Replacements in an antibody Fv modelled against HspQ

The Fv covers a surface of the bacterial heat shock protein HspQ made of several strands, their connecting loops and flanking helices, where aromatic side chains lie among polar and acidic ones. All structures and effects described here are computed, with each predicted complex judged at its interface, and none is measured.

Target sequence: MIFHLGQIVEHVRFGYRGVVYHCDEEFSLTEEWYDEMAKSKPPKNKPWYGVLVHGSNSATYVAQRHLTLSRNKSRIEHPDVVYYFDEFDGFEYRPRQLN

Starting Fv: VH: EVQLVESGGGLVQPGRSLRLSCTTSGFDFSFTDMSWFRQAPGKGLEWVGFIRHILLGGTAEYAAFVKGRFTISRDDSRSIAYLQMTSLKPEDTAVYYCSRQPLNLFYPAYWGQGTLVTVSS VL: DILMTQTPLSLSVTPGQPASISCKSSQSLKLSPRIYLLYWYLQKPGQSPQLLIYEALNRHSGVPERFSGSGSGTDFTLKIRRVEAEDVGVYYCMQDKRSPYTFGQGTKVEIK

Structure prediction before any mutation:
């Protein structure tokens, strides 16, 4: 895995930014979702990431090859950021710690 | 084939409760956000709220006019979304629709046929 | 809340003639350089809403080529190049950039 929780990433094709809130070492959703939503057939045996998409209420689940670190490190505007992260240091978010 | 079927509508008295169901098939429900919309007779469309997919913990958001009175929930094992309505008012009279937004889609797509809720004494 | 304003609210069109519907949002709907979170729905008489245009510019599967979306930022347009009898109904623009999701007032399209 080349990304971690709290990193600000950009989708290489669609250009949206977001923060990584979920990391899988391999594809972990269902074949039904993959067949409907993953049209480019990215490899399942590589890392996949959940991303809170900046400027939206939406999240995505994205194969590692479709993400890059974002040059724009400004804050991510998404209503769920506060549920996953408790600090932003100017570059990335800190995951919330469970009590 | 993607299907969404709303049910549970009917005539109820003001102040009473009603639970609507959105029964789905033909897609991966667990990784799909589900929205509820409504349309009063002869009026425009209005968002009621949504419930997030399981990767975001299944949390819900609501429009201000129904907050505190309505609860959206989901049963992923049965592929059903629910709208629990309490303290119903005459202004809640509408056709209620559910719609799906799969993970990676930025919009609700495919809407059910709707179920009519009439709140009247 | 993001306010969505449609104009006109009603439109009577001779068959085969063009129609144009404007939607303006109170805030930018831009997600990324090519993606605007603006959607056009058609509700035919007695039916549930059906998606026509997603992300401002793209026709949904099965939507005829006579429908097109354009615009950016806060100003969006749905065009029907040659209106047909099956196009009657109420057209709505919608945004889902921020909760609450909001719709325009609707534009009723009728055939003269």
């Amino acid at each position: 895995m080349i990304f971690h929780l709290g990193q600000i990433v950009e989708h290489v094709r669609f250009g949206y930014r977001g923060v990584v809130y979920h990391c899988d070492e391999e594809f972990s959703l269902t074949e039904e979702w993959y067949d409907e939503m993953a049209k480019s057939k990215p490899p399942k045996n590589k890392p996949w990431y959940g991303v809170l998409v900046h400027g939206s209420n939406s999240a995505t689940y994205v194969a590692q090859r479709h993400l890059t670190l974002s040059r724009n490190k400004s804050r991510i505007e998404h209503p769920d950021v506060v549920y996953y992260f408790d600090e932003f240091d100017g570059f990335e978010y800190r995951p919330r710690q469970l009590n | 084939e993607v299907q969404l079927v709303e049910s549970g509508g009917g005539l109820v008295q003001p102040g009473r409760s009603l639970r609507l169901s959105c029964t789905t098939s033909g897609f991966d429900f667990s990784f799909t956000d589900m929205s509820w919309f409504r349309q009063a007779p002869g009026k425009g469309l209005e968002w009621v709220g949504f419930i997030r997919h399981i990767l975001l913990g299944g949390t819900a958001e609501y429009a201000a006019f129904v907050k505190g009175r309505f609860t959206i929930s989901r049963d992923d094992s049965r592929s059903i979304a629910y709208l629990q309505m309490t303290s119903l008012k005459p202004e809640d009279t509408a056709v209620y629709y559910c719609s799906r937004q799969p993970l990676n889609l930025f919009y609700p797509a495919y809407w059910g046929q709707g179920t009519l809720v009439t709140v009247s004494s | 809340d993001i306010l969505m304003t449609q104009t006109p609210l009603s439109l009577s069109v001779t068959p085969g003639q063009p129609a144009s519907i404007s939607c303006k949002s109170s805030q930018s709907l831009k997600l990324s350089p090519r993606i605007y979170l603006l959607y056009w729905y058609l509700q035919k008489p007695g039916q549930s809403p059906q998606l026509l245009i997603y992300e401002a510019l793209n026709r949904h599967s099965g939507v005829p080529e006579r429908f097109s979306g354009s615009g950016s930022g806060t100003d969006f347009t749905l065009k029907i190049r040659r209106v047909e009898a099956e196009d009657v109904g109420v057209y709505y623009c919608m945004q889902d950039k921020r909760s609450p999701y909001t719709f325009g007032q609707g534009t009723k399209v009728e055939i003269k």

Numbering is sequential along each chain. Each step is compared with the parent sequence, the best design up to that point.

The first step combines heavy-chain I54V, L55M and N104S. I54 has no steady contact, L55 touches target H22 and Y84, and N104 lies against target W33, T60 and Y61, hydrogen-bonding to the Y61 backbone. The set is predicted to destabilize the complex greatly. No reliable pose emerges, leaving the cause unresolved.

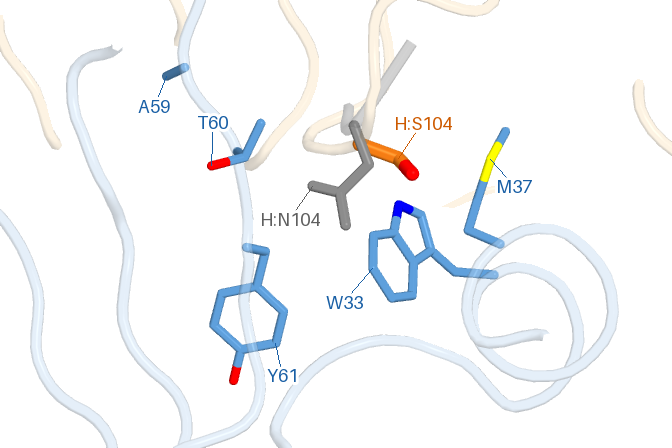
Heavy-chain N104S near target W33, T60 and Y61, with the old side chain gray, the new orange and the target blue. Here and below, any dashes link polar atoms that lie close in one sampled model; the text goes by what most predictions agree on, which may be fewer bonds.

Next come heavy-chain R52Q, L55M and G57R in CDR-H2. R52 forms a salt bridge with target D80, L55 rests on H22, and G57 grazes Y84. These replacements are predicted to stabilize the complex and are kept. Q52 hydrogen-bonds to D80, M55 reaches Y61 as well as H22, and R57 takes over the salt bridge while lying against Y83 and Y84. Broader packing with the charge pair preserved may explain the gain.

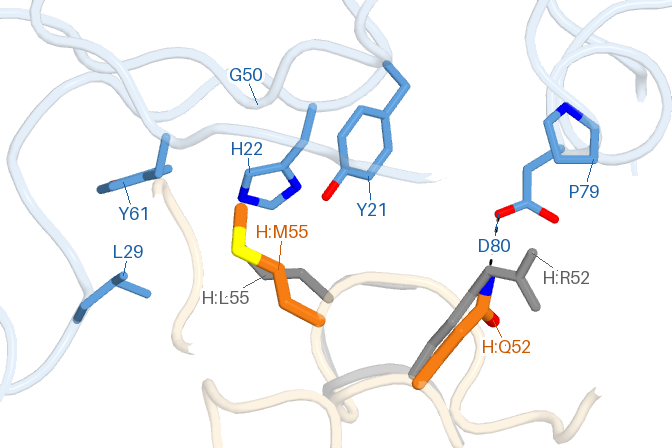
Heavy-chain L55M and R52Q near target H22, Y61 and D80.

Heavy-chain F27L, F50H and L105K are joined by light-chain S99R. The F27 backbone bonds to target E32, F50 brushes N57, L105 contacts M37, and S99 hydrogen-bonds to N57. Strong destabilization is predicted, with no dependable pose. Placing lysine against a nonpolar methionine is one possible cost.

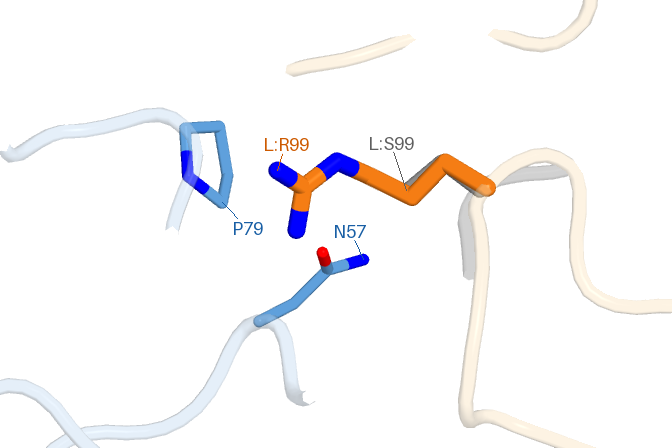
Light-chain S99R, overlaid on the parent's pose, near target N57 and P79.

Light-chain R98K alters a CDR-L3 arginine paired with target E77. Predicted stability is essentially unchanged, and the parent sequence stays. The lysine only skims N57, suggesting that the E77 salt bridge contributes little.

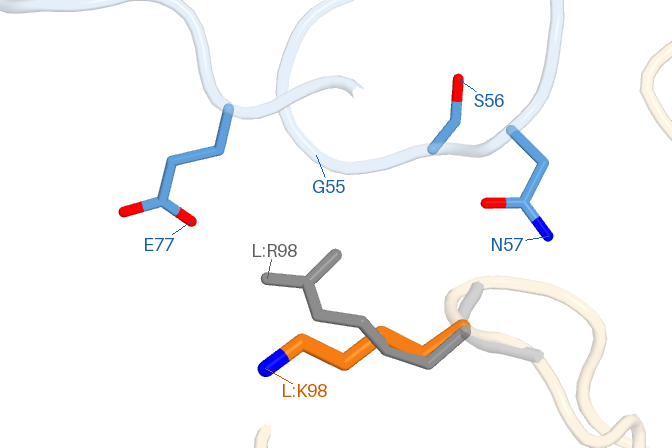
Light-chain R98K near target N57 and E77.

In CDR-H1, heavy-chain D28A and F31Y are made together. D28 hydrogen-bonds to target T30 but sits near acidic E32, while F31 touches L29. The pair is predicted to stabilize the complex and is carried forward. A28 meets W33, and Y31 spreads over L29, T30 and W33. Relief of charge repulsion and added packing plausibly outweigh the lost bond.

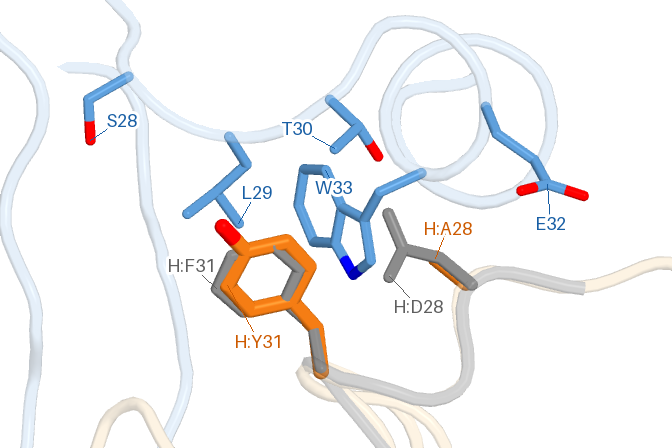
Heavy-chain F31Y and D28A near target L29, T30, E32 and W33.

Heavy-chain A109D changes a CDR-H3 residue with no steady target contact. It is predicted to stabilize the complex and enters the parent sequence. The aspartate also stays clear of the target, although heavy-chain L56 regains a contact with D80. The effect may be indirect, perhaps through loop shape.

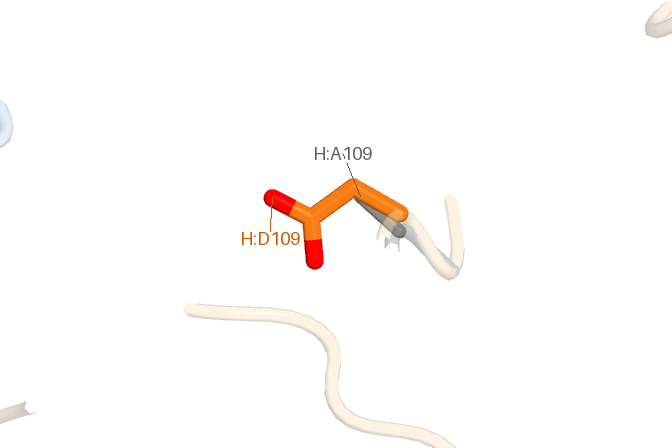
Heavy-chain A109D, with no target residue near enough to draw.

Heavy-chain N104S is now paired with light-chain S99L, replacing hydrogen-bond partners of the target Y61 backbone and N57, respectively. The complex is predicted to be much less stable. S104 touches M37 instead of W33, T60 and Y61, L99 merely rests on N57, and heavy-chain Q101 loses its bond to S58. Serine may be too short to reach the Y61 backbone.

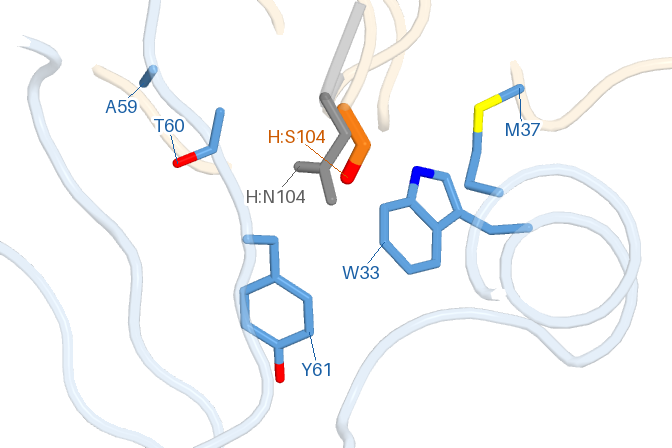
Heavy-chain N104S near target W33, M37, T60 and Y61.

Heavy-chain M55L and N104D alter the methionine lying on target H22 and Y61 and the asparagine bonded to Y61. Together they are predicted to destabilize the complex severely, and the pose is uncertain. Aspartate matches asparagine in size but lacks its amide donor and adds charge, which may matter here.

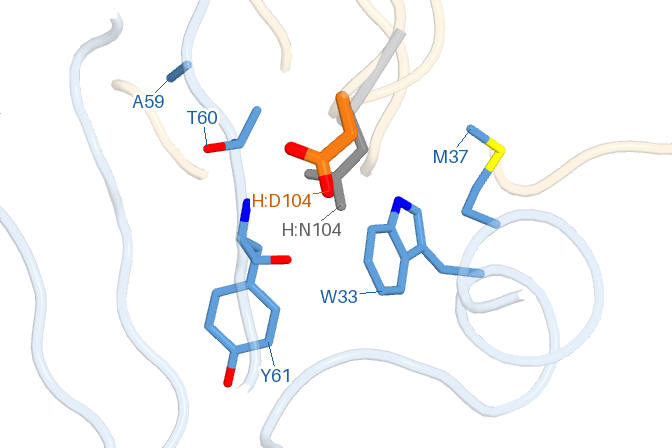
Heavy-chain N104D, overlaid on the parent's pose, near target W33, T60 and Y61.

The next step takes heavy-chain R57Y with light-chain L31V. R57 engages target D80, Y83 and Y84, and L31 covers Y16, V53 and G55. A large loss of stability is predicted, without a trustworthy pose. Tyrosine cannot form the salt bridge and valine has less reach, so either could contribute.

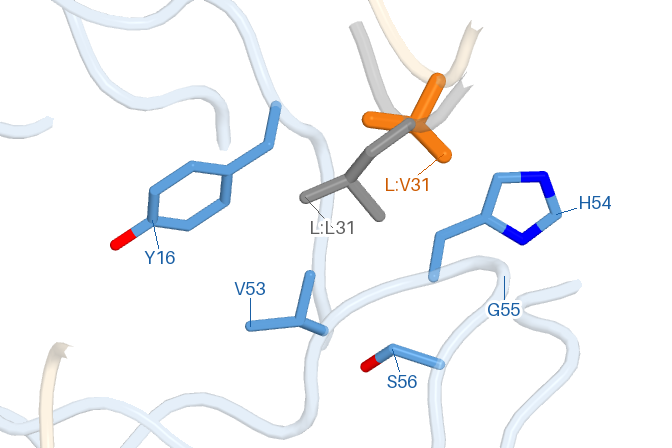
Light-chain L31V near target Y16, V53 and G55.

Heavy-chain R57Y returns alongside heavy-chain L103H and L105Q. Beyond the R57 contacts, this affects L103, nestled among target W33, A59, T60 and Y61, and L105, on M37. The combination is predicted to destabilize the complex sharply and yields no convincing pose. Polar side chains probably suit these largely nonpolar sites poorly.

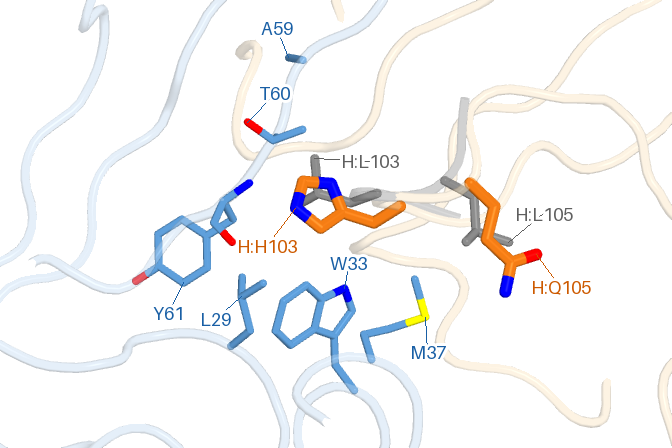
Heavy-chain L103H and L105Q near target W33, M37 and Y61.

Heavy-chain N104W and F106L replace the partner of the target Y61 backbone and a ring covering Y16, V53, S58 and T60. The prediction is a major destabilization, with placement unresolved. Tryptophan may crowd its site, and leucine may underfill the other.

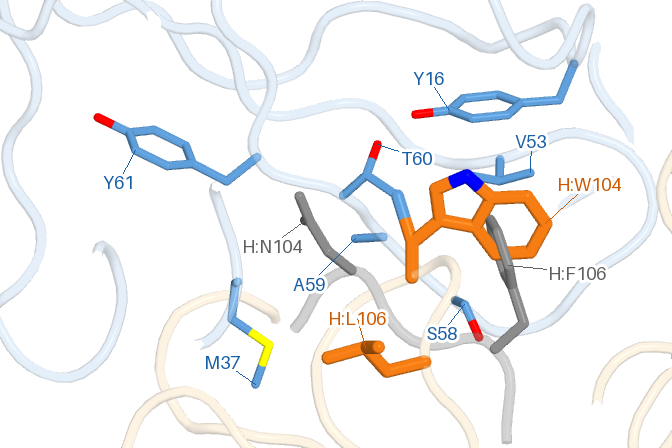
Heavy-chain N104W and F106L near target Y16, V53, T60 and Y61.

Light-chain S99G removes the hydroxyl bonded to target N57. The complex is predicted to be about as stable as before, and serine is retained. Glycine scarcely reaches N57, so this bond appears dispensable, which points toward N104S in the earlier pairing with S99L.

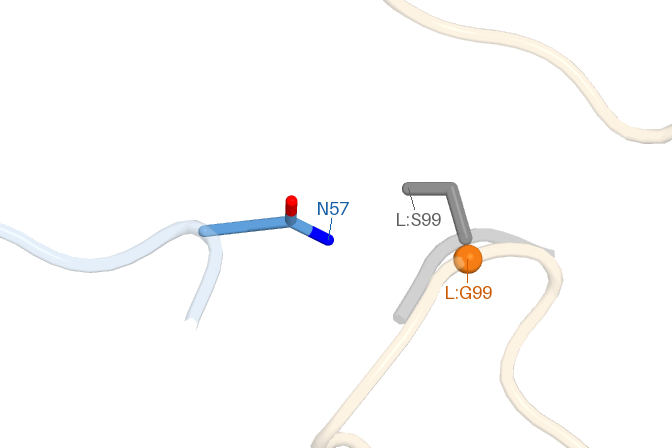
Light-chain S99G beside target N57.

Heavy-chain Q52M and L103Y accompany light-chain Y101I. Q52 bonds to target D80, L103 occupies the site beside W33, and Y101 lightly touches N57. This step is predicted to destabilize the complex markedly. Y103 adds contact with L29 and a bond to Y21, but M52 loses the D80 bond, I101 leaves the target, and heavy-chain L56 slips off D80 and Y84. The larger ring may displace CDR-H2.

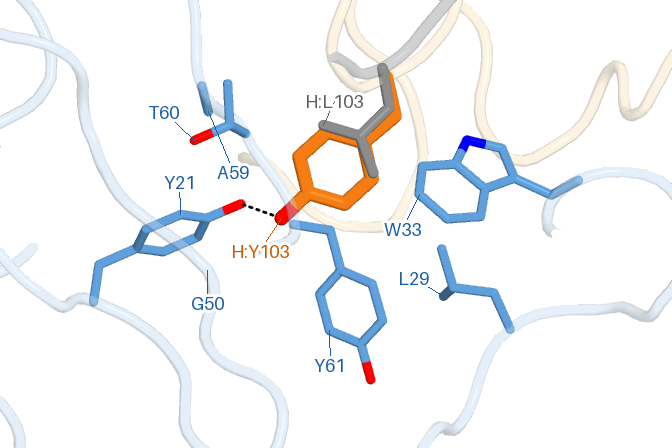
Heavy-chain L103Y near target Y21, L29, W33 and Y61.

Heavy-chain R57K and R100K replace arginines paired with target D80 and E36, respectively. Considerable destabilization is predicted. Both salt bridges disappear: K57 bonds to Y83, and K100 has no steady partner. Charge alone seems insufficient, perhaps because lysine lacks arginine's reach and forked hydrogen-bonding group.

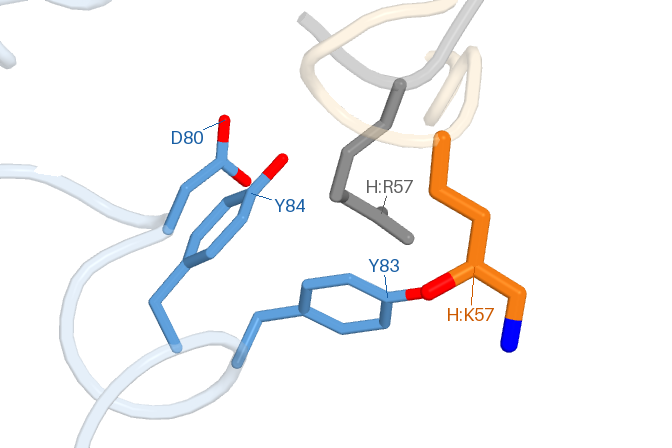
Heavy-chain R57K near target D80, Y83 and Y84.

Heavy-chain Q52H, Q101K and P108Y are combined with light-chain R98K. Q52 and Q101 bond to target D80 and S58, P108 makes no steady contact, and R98 now only brushes N57. The set is predicted to stabilize the complex and is adopted. H52 keeps the D80 bond, K101 and K98 barely reach the target, and Y108 stays clear. Heavy-chain F50 and M55 gain packing on N57 and L29, while R57 loses its salt bridge. These mixed changes do not clearly explain the gain.

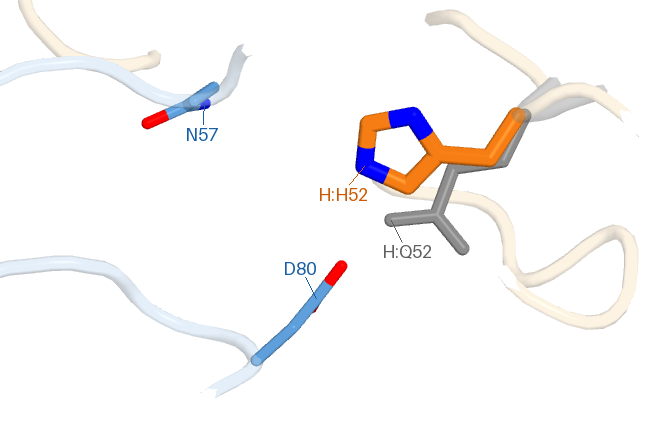
Heavy-chain Q52H near target N57 and D80.

Heavy-chain R100P is tested with light-chain S32P and S99Y. R100 pairs with target E36, S32 bonds to the F14 backbone and lies on G15 and Y16, and S99 bonds to N57. A steep fall in stability is predicted. Y99 packs against N57 and P79, but all three polar interactions vanish. The prolines may also distort their loops.

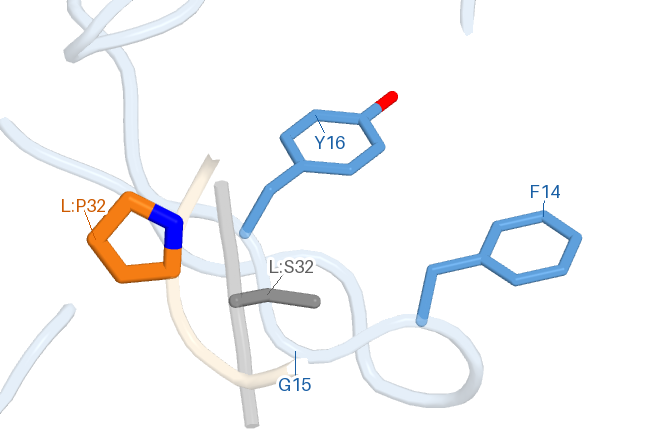
Light-chain S32P near target F14, G15 and Y16.

Heavy-chain R57E, L103Y and N104K come with light-chain P33L. R57 rests on target Y84, L103 and N104 contact W33, T60 and Y61, and P33 grazes G15. They are predicted to destabilize the complex heavily, leaving no credible pose. Glutamate near D80 and extra bulk in CDR-H3 are both possible causes.

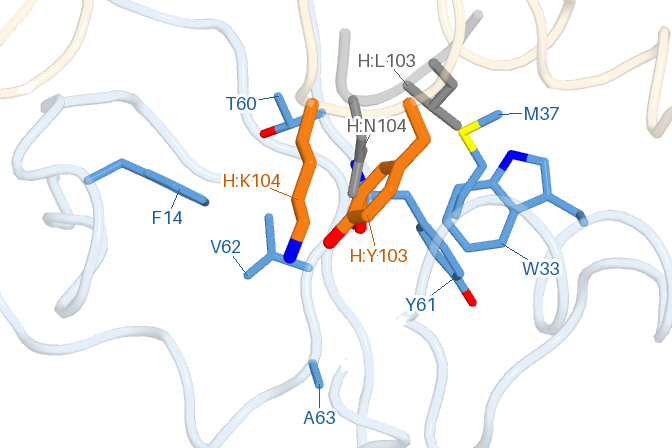
Heavy-chain L103Y and N104K near target W33, T60 and Y61.

Heavy-chain P102F and F106W are made with light-chain Y101K. P102 touches target M37, F106 covers Y16, V53, S58 and T60, and Y101 lies on N57. The complex is predicted to be far less stable. F102 adds W33 and E36, W106 keeps the same partners, and light-chain K101 bonds to N57. However, heavy-chain F27, A28 and L103 lose contacts with E32, W33 and A59, suggesting that added bulk shifts neighboring residues.

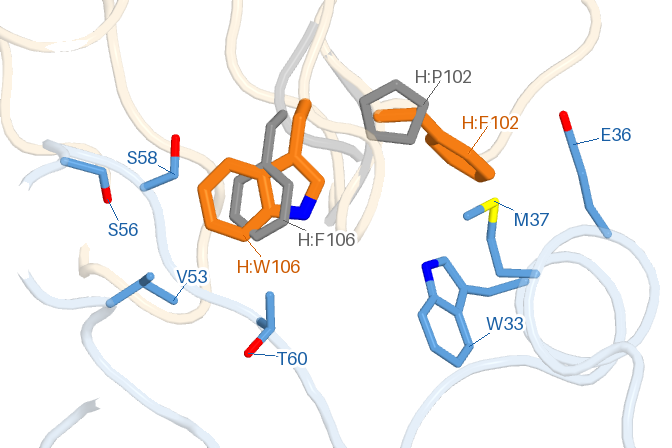
Heavy-chain F106W and P102F near target W33, E36, M37 and V53.

The best design carries heavy-chain D28A, F31Y, R52H, L55M, G57R, Q101K, P108Y and A109D, plus light-chain R98K. Its complex is confidently modelled and predicted to be far more stable than the starting one.

Final Fv: VH: EVQLVESGGGLVQPGRSLRLSCTTSGFAFSYTDMSWFRQAPGKGLEWVGFIHHIMLRGTAEYAAFVKGRFTISRDDSRSIAYLQMTSLKPEDTAVYYCSRKPLNLFYYDYWGQGTLVTVSS VL: DILMTQTPLSLSVTPGQPASISCKSSQSLKLSPRIYLLYWYLQKPGQSPQLLIYEALNRHSGVPERFSGSGSGTDFTLKIRRVEAEDVGVYYCMQDKKSPYTFGQGTKVEIK

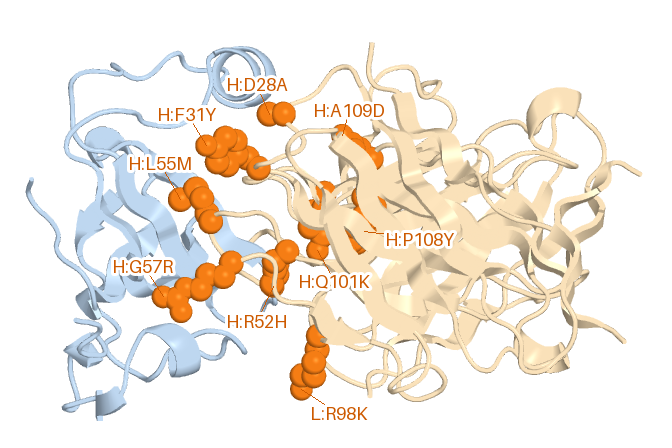
The final complex, with the target pale blue, the Fv pale orange and replaced side chains as orange spheres.

The predictions favor a closely fitted heavy-chain CDR-H3: leucine at 103 against target W33 and Y61, asparagine at 104 for the Y61 backbone, proline at 102 and leucine at 105 on M37, phenylalanine at 106 over Y16 and V53, and arginine at 100 for E36. Around this core they favor heavy-chain alanine at 28, tyrosine at 31, methionine at 55, arginine at 57 and a hydrogen-bonding partner for target D80 at 52, with light-chain L31 and S32 covering target F14 to Y16. Light-chain 98 and 99 tolerate lysine and glycine, respectively.

The predictions disfavor enlarging the CDR-H3 core, making its leucines polar, replacing heavy-chain N104 or R100, and placing acids near target E32 or D80. Most of these preferences are inferred from combined replacements, so individual contributions remain uncertain.